The surface that this binder covers is a helical face of ClpS, the ATP-dependent Clp protease adaptor, here from a Phycisphaerales bacterium. Its middle is greasy, built from methionine, leucine, isoleucine and valine side chains, while histidine and glutamate residues bring polarity and charge to the same patch. ClpS is best known for handing certain protein substrates to the Clp protease. The binder is a nanobody, a single antibody domain that reaches its target mainly through three loops, CDR1, CDR2 and CDR3. Nobody has measured binding here: every structure and every outcome below is computed by a structure prediction model.

The target chain reads: MPQDNESMPIDPPSFEESNETATATPELVEPIMDRLPPYAVLLHNDEVTDMLDVIETITDVTPLNRHRAVEVMLEAHMQGVSLVLTTHRELAELYMEQFESKGLTVTIEPAR

The starting nanobody, which is the first baseline, reads: EVQLVESGGGLVQAGGSLRLSCVASGINIESHLMAWYRQPPGNERDWVATIFLDVPAYADSVKGRFTVSRDNAKNTLYLQMNSLEPEDTATYYCWDYNTKIWGQGTLVTVSS

The two are predicted to dock like this:
Amino acid sequence: MPQDNESMPIDPPSFEESNETATATPELVEPIMDRLPPYAVLLHNDEVTDMLDVIETITDVTPLNRHRAVEVMLEAHMQGVSLVLTTHRELAELYMEQFESKGLTVTIEPAR
Amino acid sequence: EVQLVESGGGLVQAGGSLRLSCVASGINIESHLMAWYRQPPGNERDWVATIFLDVPAYADSVKGRFTVSRDNAKNTLYLQMNSLEPEDTATYYCWDYNTKIWGQGTLVTVSS
Repeated sequence: MPQDNESMPIDPPSFEESNETATATPELVEPIMDRLPPYAVLLHNDEVTDMLDVIETITDVTPLNRHRAVEVMLEAHMQGVSLVLTTHRELAELYMEQFESKGLTVTIEPAR
Repeated sequence: EVQLVESGGGLVQAGGSLRLSCVASGINIESHLMAWYRQPPGNERDWVATIFLDVPAYADSVKGRFTVSRDNAKNTLYLQMNSLEPEDTATYYCWDYNTKIWGQGTLVTVSS
């Protein structure tokens, strides 16, 4: 099981496939999610005036703390766009939908 | 009446340091988004640094060399500029996003 991108802390981390199965497998074995490309979640500038609501939305929707949320809001305001976070595609799409439901403009794109 | 008055500019050799001040009157800047901009000779005004809720943000060209801060008791915004380069030569302006007021500027000249 490669990688720990932690979007799925499942149950146990046990990756010791140690035994044998030898026979069958084929199945086997490698989890496809280990190869999923990361996606950037980008917040775009919003000229609507309530910056505190933007900050609160970032902290309500994502795991970012308040300090980081303020930085993201300021970068979007001053530079037009800011990276909120990078994650796998399905969670990035969920973040985009959650931000859009609160009236903010967010896009996603593959991270390099 | 709201005014922002910058001071602290001057002539300095490359590698040197200056500290700019922006004293605000007629408003309390503690909760405002405050910024420093600069206008190099013959060029447009460029963003340098911003502070909001005690969280700073910086343009890439000055990150690590400049520090923005605010002294609420003196109602004053500061820009500490270290490791100055000739390309930092500009008139530096204080700006208050909340009132849309600019200061009159203070000239910084960095000689080789």

Residues are counted straight along each chain, not by an antibody numbering scheme. In the starting model, CDR2 does most of the work. The binder's Phe52 lies against the target's Met51, Leu52, Ile55, Met73 and Leu74, and Val55 sits against His67, Val70 and Glu71. Thr50 and Ala57 both touch Leu74. From CDR1, Leu33 reaches Met51 and Leu74; from CDR3, Tyr97 covers Met51 and His77; and the framework residue Trp47 meets Met78 and Gln79.

The first design carries two substitutions, P56S in CDR2 and Y97K in CDR3. Its predicted affinity is lower, so the baseline stays. Pro56 has only a marginal contact with the target's Glu71, whereas Tyr97 is a real part of the interface, against Met51 and His77. The model gives no trustworthy placement for either new side chain, and the pair cannot show which substitution does the harm.

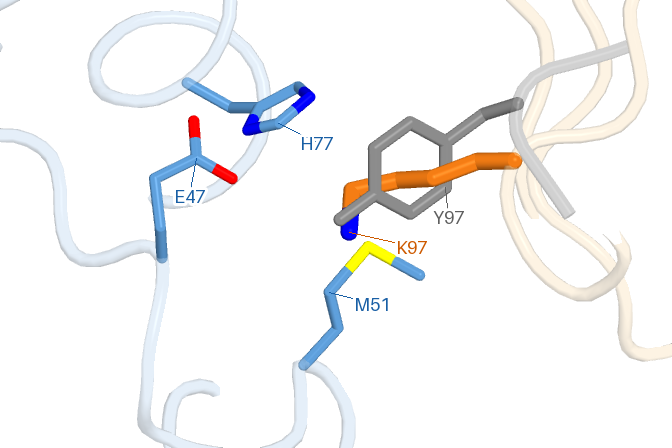
Y97K, with the old side chain in gray, the new one in orange, and the target's Glu47, Met51 and His77 in blue. Dashes in these pictures mark polar contacts in a single prediction; a bond that most other predictions lack is treated as absent in the text.

The next design pairs F52I in CDR2 with Y97W in CDR3. Again predicted affinity is lower, and the baseline is unchanged. Phe52 is the broadest contact in the starting interface, spread over five target residues. Isoleucine is also greasy but has no aromatic ring, which may leave that patch less well covered. Since Tyr97 changes too and the new interface is not reliably modelled, this remains a guess.

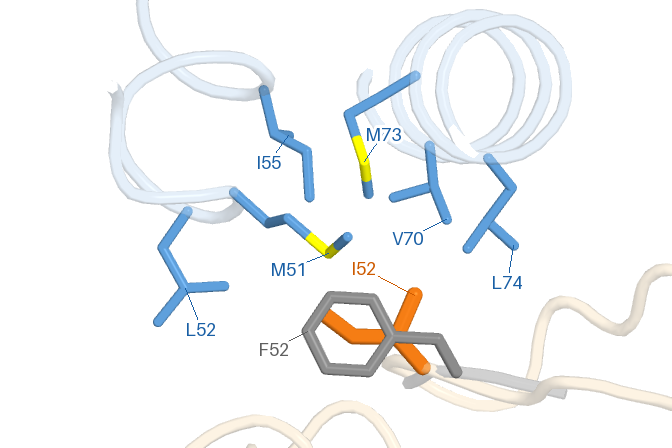
F52I, beside the target's Met51, Leu52, Ile55, Val70, Met73 and Leu74.

Now P56S is made alone. The prediction is a lower affinity than the baseline's, and the substitution is dropped. Pro56 does little at the interface itself, just grazing the target's Glu71, so lost contact is a poor explanation. Proline restricts the backbone in a way serine does not, and a looser CDR2 may be the cost. The model does not settle on a dependable position for the serine design.

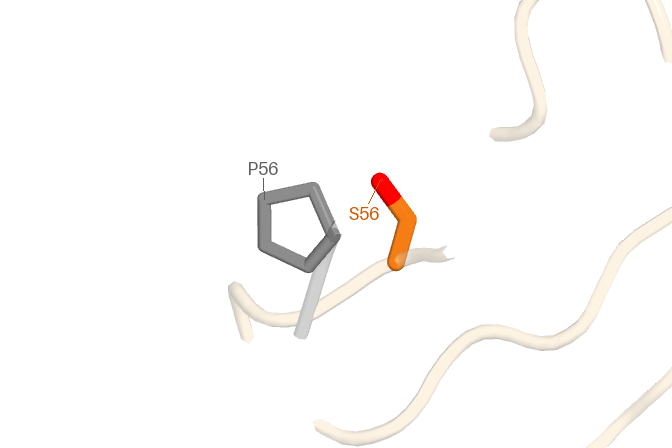
P56S, where no target residue is close enough to be drawn.

Another pair follows: V55Y in CDR2 and Y97W in CDR3. Predicted affinity falls far below the baseline, which is kept. Val55 is a compact side chain touching the target's His67, Val70 and Glu71. Tyrosine is much larger, and may be too big for the space valine fills. With Tyr97 also replaced, and no reliable interface in the result, the blame cannot be divided.

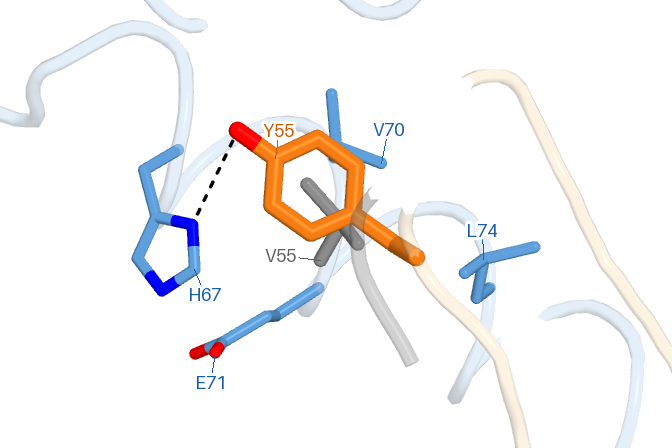
V55Y, beside the target's His67, Val70, Glu71 and Leu74.

The following design combines H32A in CDR1 with A57V in CDR2. Predicted affinity is much higher, and both substitutions are carried forward in a new baseline. His32 has no lasting contact with the target, and neither does the alanine that replaces it. At position 57, alanine touches only Leu74, while valine reaches Glu71, Leu74 and Glu75. The extra greasy surface of valine probably helps, although the two substitutions are never separated. The gain comes even as Phe52 loses its contact with Met51.

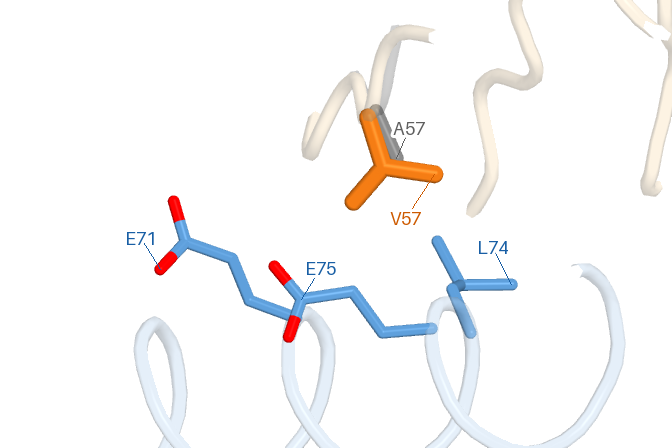
A57V, beside the target's Glu71, Leu74 and Glu75.

On this baseline, L53Y and P56K are made together, both in CDR2. The predicted affinity is much lower, and neither is kept. Leu53 lies at the edge of the interface, with slight contacts to the target's Leu52, Ile55, Arg66 and Val70, and Pro56 again only brushes Glu71. Lysine's positive charge might be expected to suit Glu71, but no such benefit appears. The new contacts cannot be read with confidence, and the loss cannot be assigned to one residue.

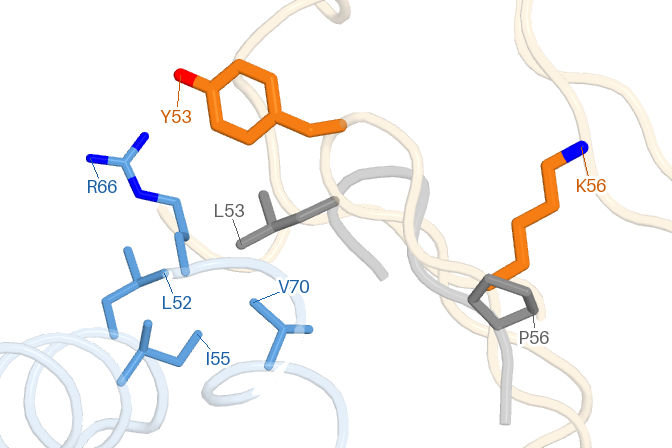
L53Y and P56K, beside the target's Leu52, Ile55, Arg66 and Val70.

Next come P56N and V57Q, a few atoms apart in CDR2. This design is predicted to bind far more weakly than the baseline, which stands. Val57 has been resting against the target's Glu71, Leu74 and Glu75. Glutamine is polar and likely a poorer partner for Leu74, but Pro56 is lost as well, and the model offers no firm picture of what replaces these contacts.

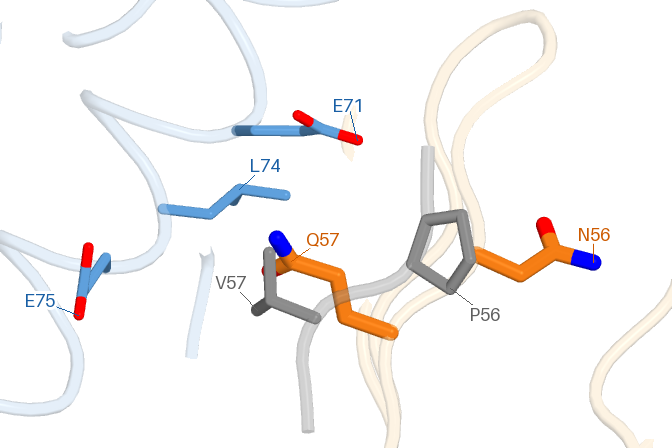
V57Q and P56N, beside the target's Glu71, Leu74 and Glu75.

F52L and L53Q, neighbors in CDR2, make up the next design. Predicted affinity drops a long way, and the baseline is retained. Here the new contacts are visible. Phe52 had covered Leu52, Met73 and Leu74; leucine touches Val70 instead. Gln53 gains a hydrogen bond to the target's Arg66, while Val55 loses its contact with Glu71. One added polar contact apparently does not repay the lost greasy cover, though the two substitutions are not tested apart.

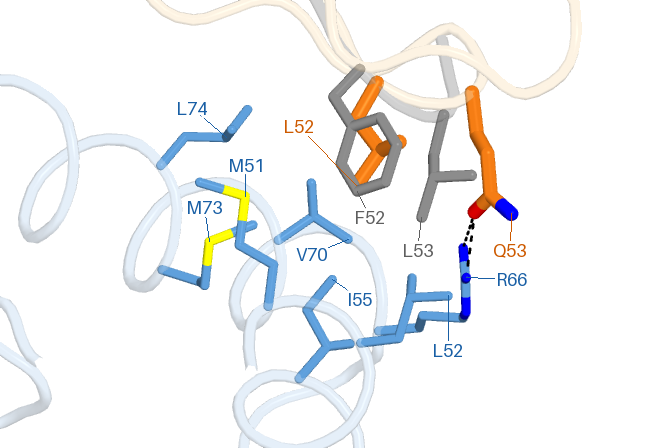
F52L and L53Q, beside the target's Met51, Leu52, Ile55, Arg66, Val70, Met73 and Leu74.

L33R in CDR1 is now joined to V55L in CDR2. The computed outcome is a much lower affinity, so the baseline does not move. Leu33 touches the target's Met51 and Leu74, a greasy setting where arginine's charge is likely unwelcome. Val55 meets His67, Val70 and Glu71, and leucine is slightly larger than valine. Either change could matter, and the resulting interface is too uncertain to tell them apart.

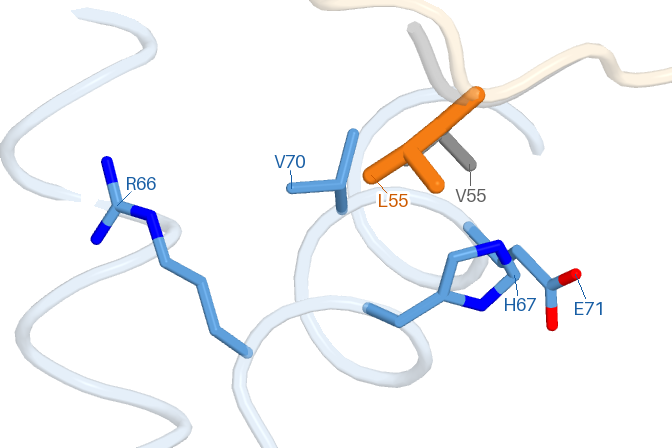
V55L, laid onto the earlier design's pose, beside the target's Arg66, His67, Val70 and Glu71.

Y97K, in CDR3, is made by itself on the present baseline. Predicted affinity is higher, and Lys97 becomes part of the baseline. Lysine touches the same two target residues as tyrosine did, Met51 and His77, so its own contacts do not explain the gain. Elsewhere, the binder's framework residue Tyr37 picks up Met78, and Phe52 regains Met51. These shifts accompany the improvement, but whether they cause it is open.

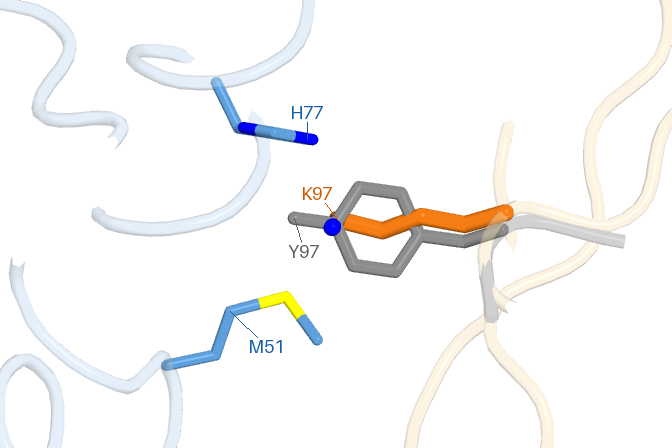
Y97K, beside the target's Met51 and His77.

V55W is a single substitution in CDR2. It brings a much lower predicted affinity, and valine stays in the baseline. Val55 sits against the target's His67, Val70 and Glu71. Tryptophan is greasy too, but far bulkier, so size is the likely problem. The model no longer finds a placement it can vouch for.

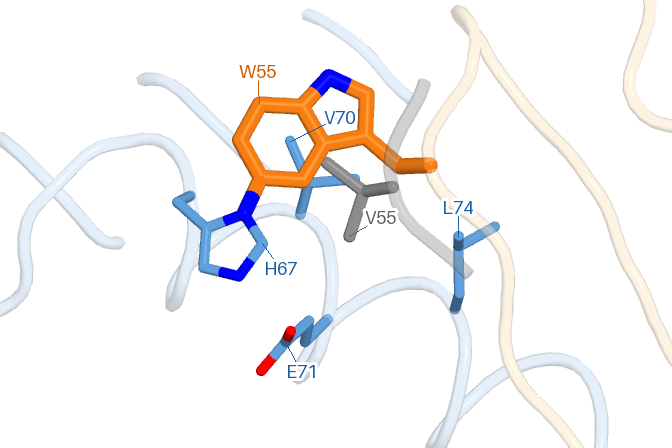
V55W, beside the target's His67, Val70, Glu71 and Leu74.

V55Q changes the same residue alone. Predicted affinity is again much lower, and the baseline holds. Glutamine is polar as well as longer than valine. Beside Val70, that polarity is probably a poor exchange, even with His67 and Glu71 close by. Here too the contacts made by the new side chain stay unresolved.

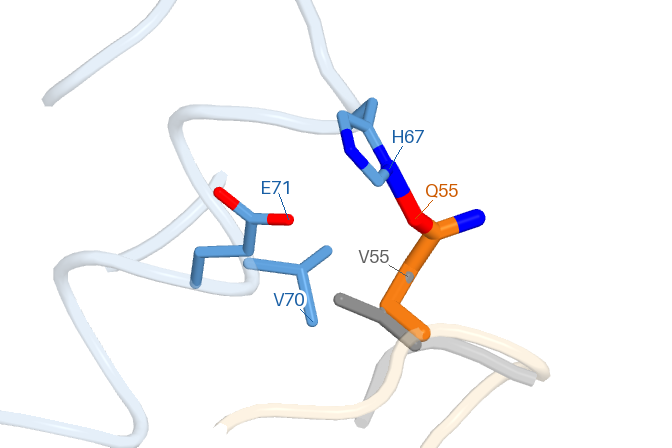
V55Q, beside the target's His67, Val70 and Glu71.

T50F, also in CDR2, stands alone in the next design. Its predicted affinity is far lower, and Thr50 is kept. On paper the contacts look richer: threonine touches Leu74 and Met78, phenylalanine adds His77, and Phe52 gains Ile55. Only Tyr37 loses ground, giving up Met78. The contact list does not account for so large a drop; the much bulkier ring may disturb the packing around it.

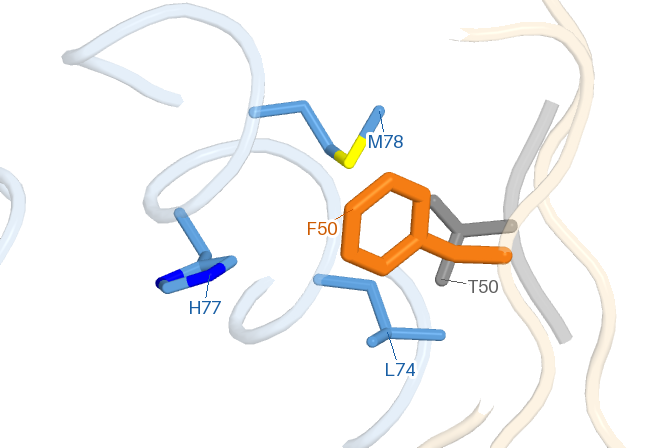
T50F, beside the target's Leu74, His77 and Met78.

K97Y and N98D come together in CDR3. Predicted affinity is lower than the baseline's, and neither is adopted. Tyr97 meets Met51 and His77 just as lysine does, while residue 98 has no steady target contact as either asparagine or aspartate. Tyr37 loses Met78 once more. K97Y simply undoes the earlier Y97K, so a loss is consistent with that result, and the share due to N98D is unknown.

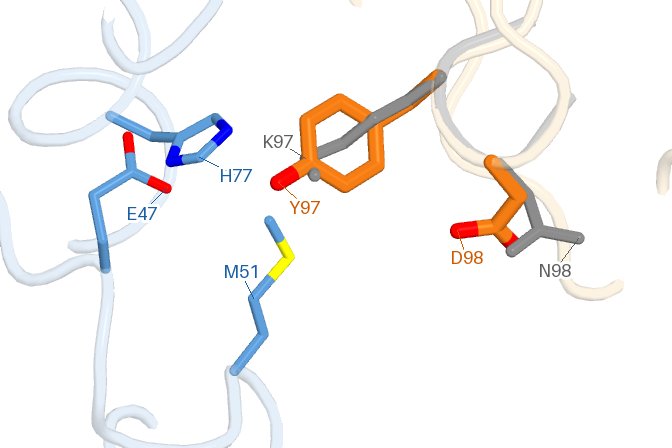
K97Y and N98D, with the old binder laid onto the new pose, beside the target's Glu47, Met51 and His77.

F52W in CDR2 is combined with K97E in CDR3. The model predicts a higher affinity, and both substitutions enter the baseline. Trp52 keeps all the contacts of Phe52, with Met51, Leu52, Met73 and Leu74, and its larger aromatic surface may cover them better. Glu97 gives up Met51 but gains a hydrogen bond to the target's His77, a sensible polar partner for an acid. Which change contributes more is not known.

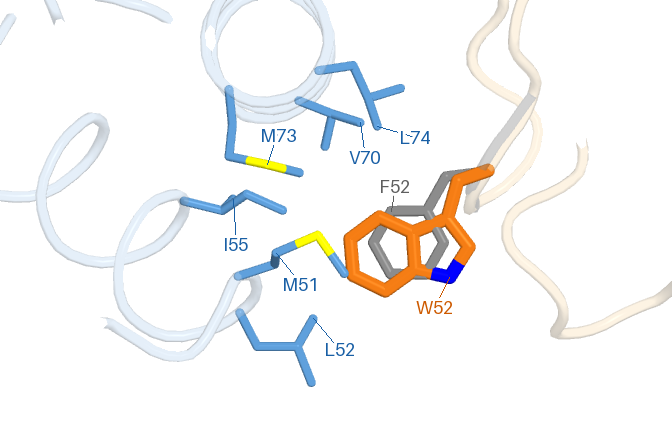
F52W, beside the target's Met51, Leu52, Ile55, Val70, Met73 and Leu74.

W52M and V55Q are two substitutions in CDR2. Predicted affinity is much lower, and the baseline is left as it was. Trp52 spans Met51, Leu52, Met73 and Leu74, and Val55 holds His67, Val70 and Glu71. V55Q is already costly alone on an earlier baseline, so it may account for much of the loss; what W52M adds cannot be told, as the new interface is not confidently modelled.

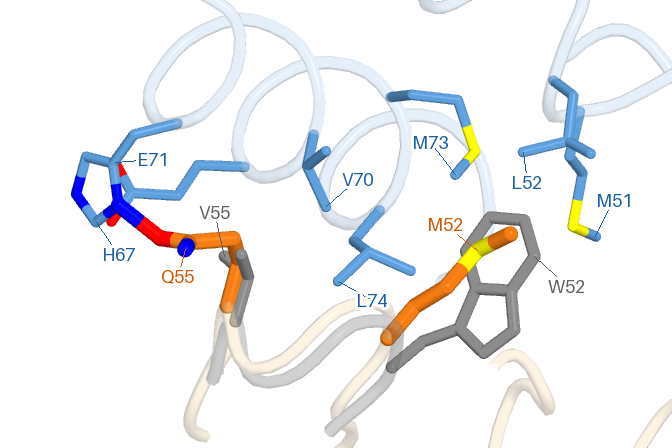
W52M and V55Q, beside the target's Met51, Leu52, His67, Val70, Glu71, Met73 and Leu74.

The best design overall is therefore the baseline holding H32A, F52W, A57V and Y97E relative to the start. Its predicted affinity is much higher than the starting nanobody's, and its modelled interface is confident.

The final nanobody reads: EVQLVESGGGLVQAGGSLRLSCVASGINIESALMAWYRQPPGNERDWVATIWLDVPVYADSVKGRFTVSRDNAKNTLYLQMNSLEPEDTATYYCWDENTKIWGQGTLVTVSS

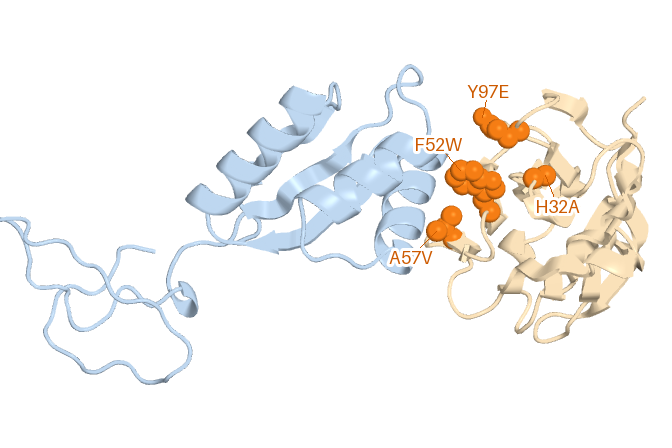
The whole final complex, with the target in pale blue, the binder in pale orange, and the side chains that differ from the start as orange spheres.

What, then, do the predictions favor against this face of ClpS? At position 52, a broad aromatic side chain over Met51, Leu52, Met73 and Leu74: tryptophan appears in a better design, while isoleucine, leucine and methionine appear only in worse ones, always beside a second substitution. At position 55, keep valine. Tryptophan and glutamine each fail alone, and tyrosine and leucine fail in pairs, so a small, greasy side chain seems to be needed against His67, Val70 and Glu71. At position 57, valine looks better than alanine or glutamine, though neither comparison is isolated. Position 50 favors the modest threonine over phenylalanine, and position 33 probably wants a greasy leucine rather than a charge near Met51 and Leu74.

Position 97 is more tolerant and depends on its surroundings. Lysine improves on tyrosine when tested alone, and glutamate, which can hydrogen-bond to His77, sits in the best design. Pro56 is worth leaving in place despite its scant contact, since serine alone lowers the prediction and lysine and asparagine appear only in losing pairs. Leucine at 53 is the safer choice, on weaker evidence. Above all, avoid oversized or polar replacements in the greasy heart of CDR2, and do not judge a design by its number of contacts alone.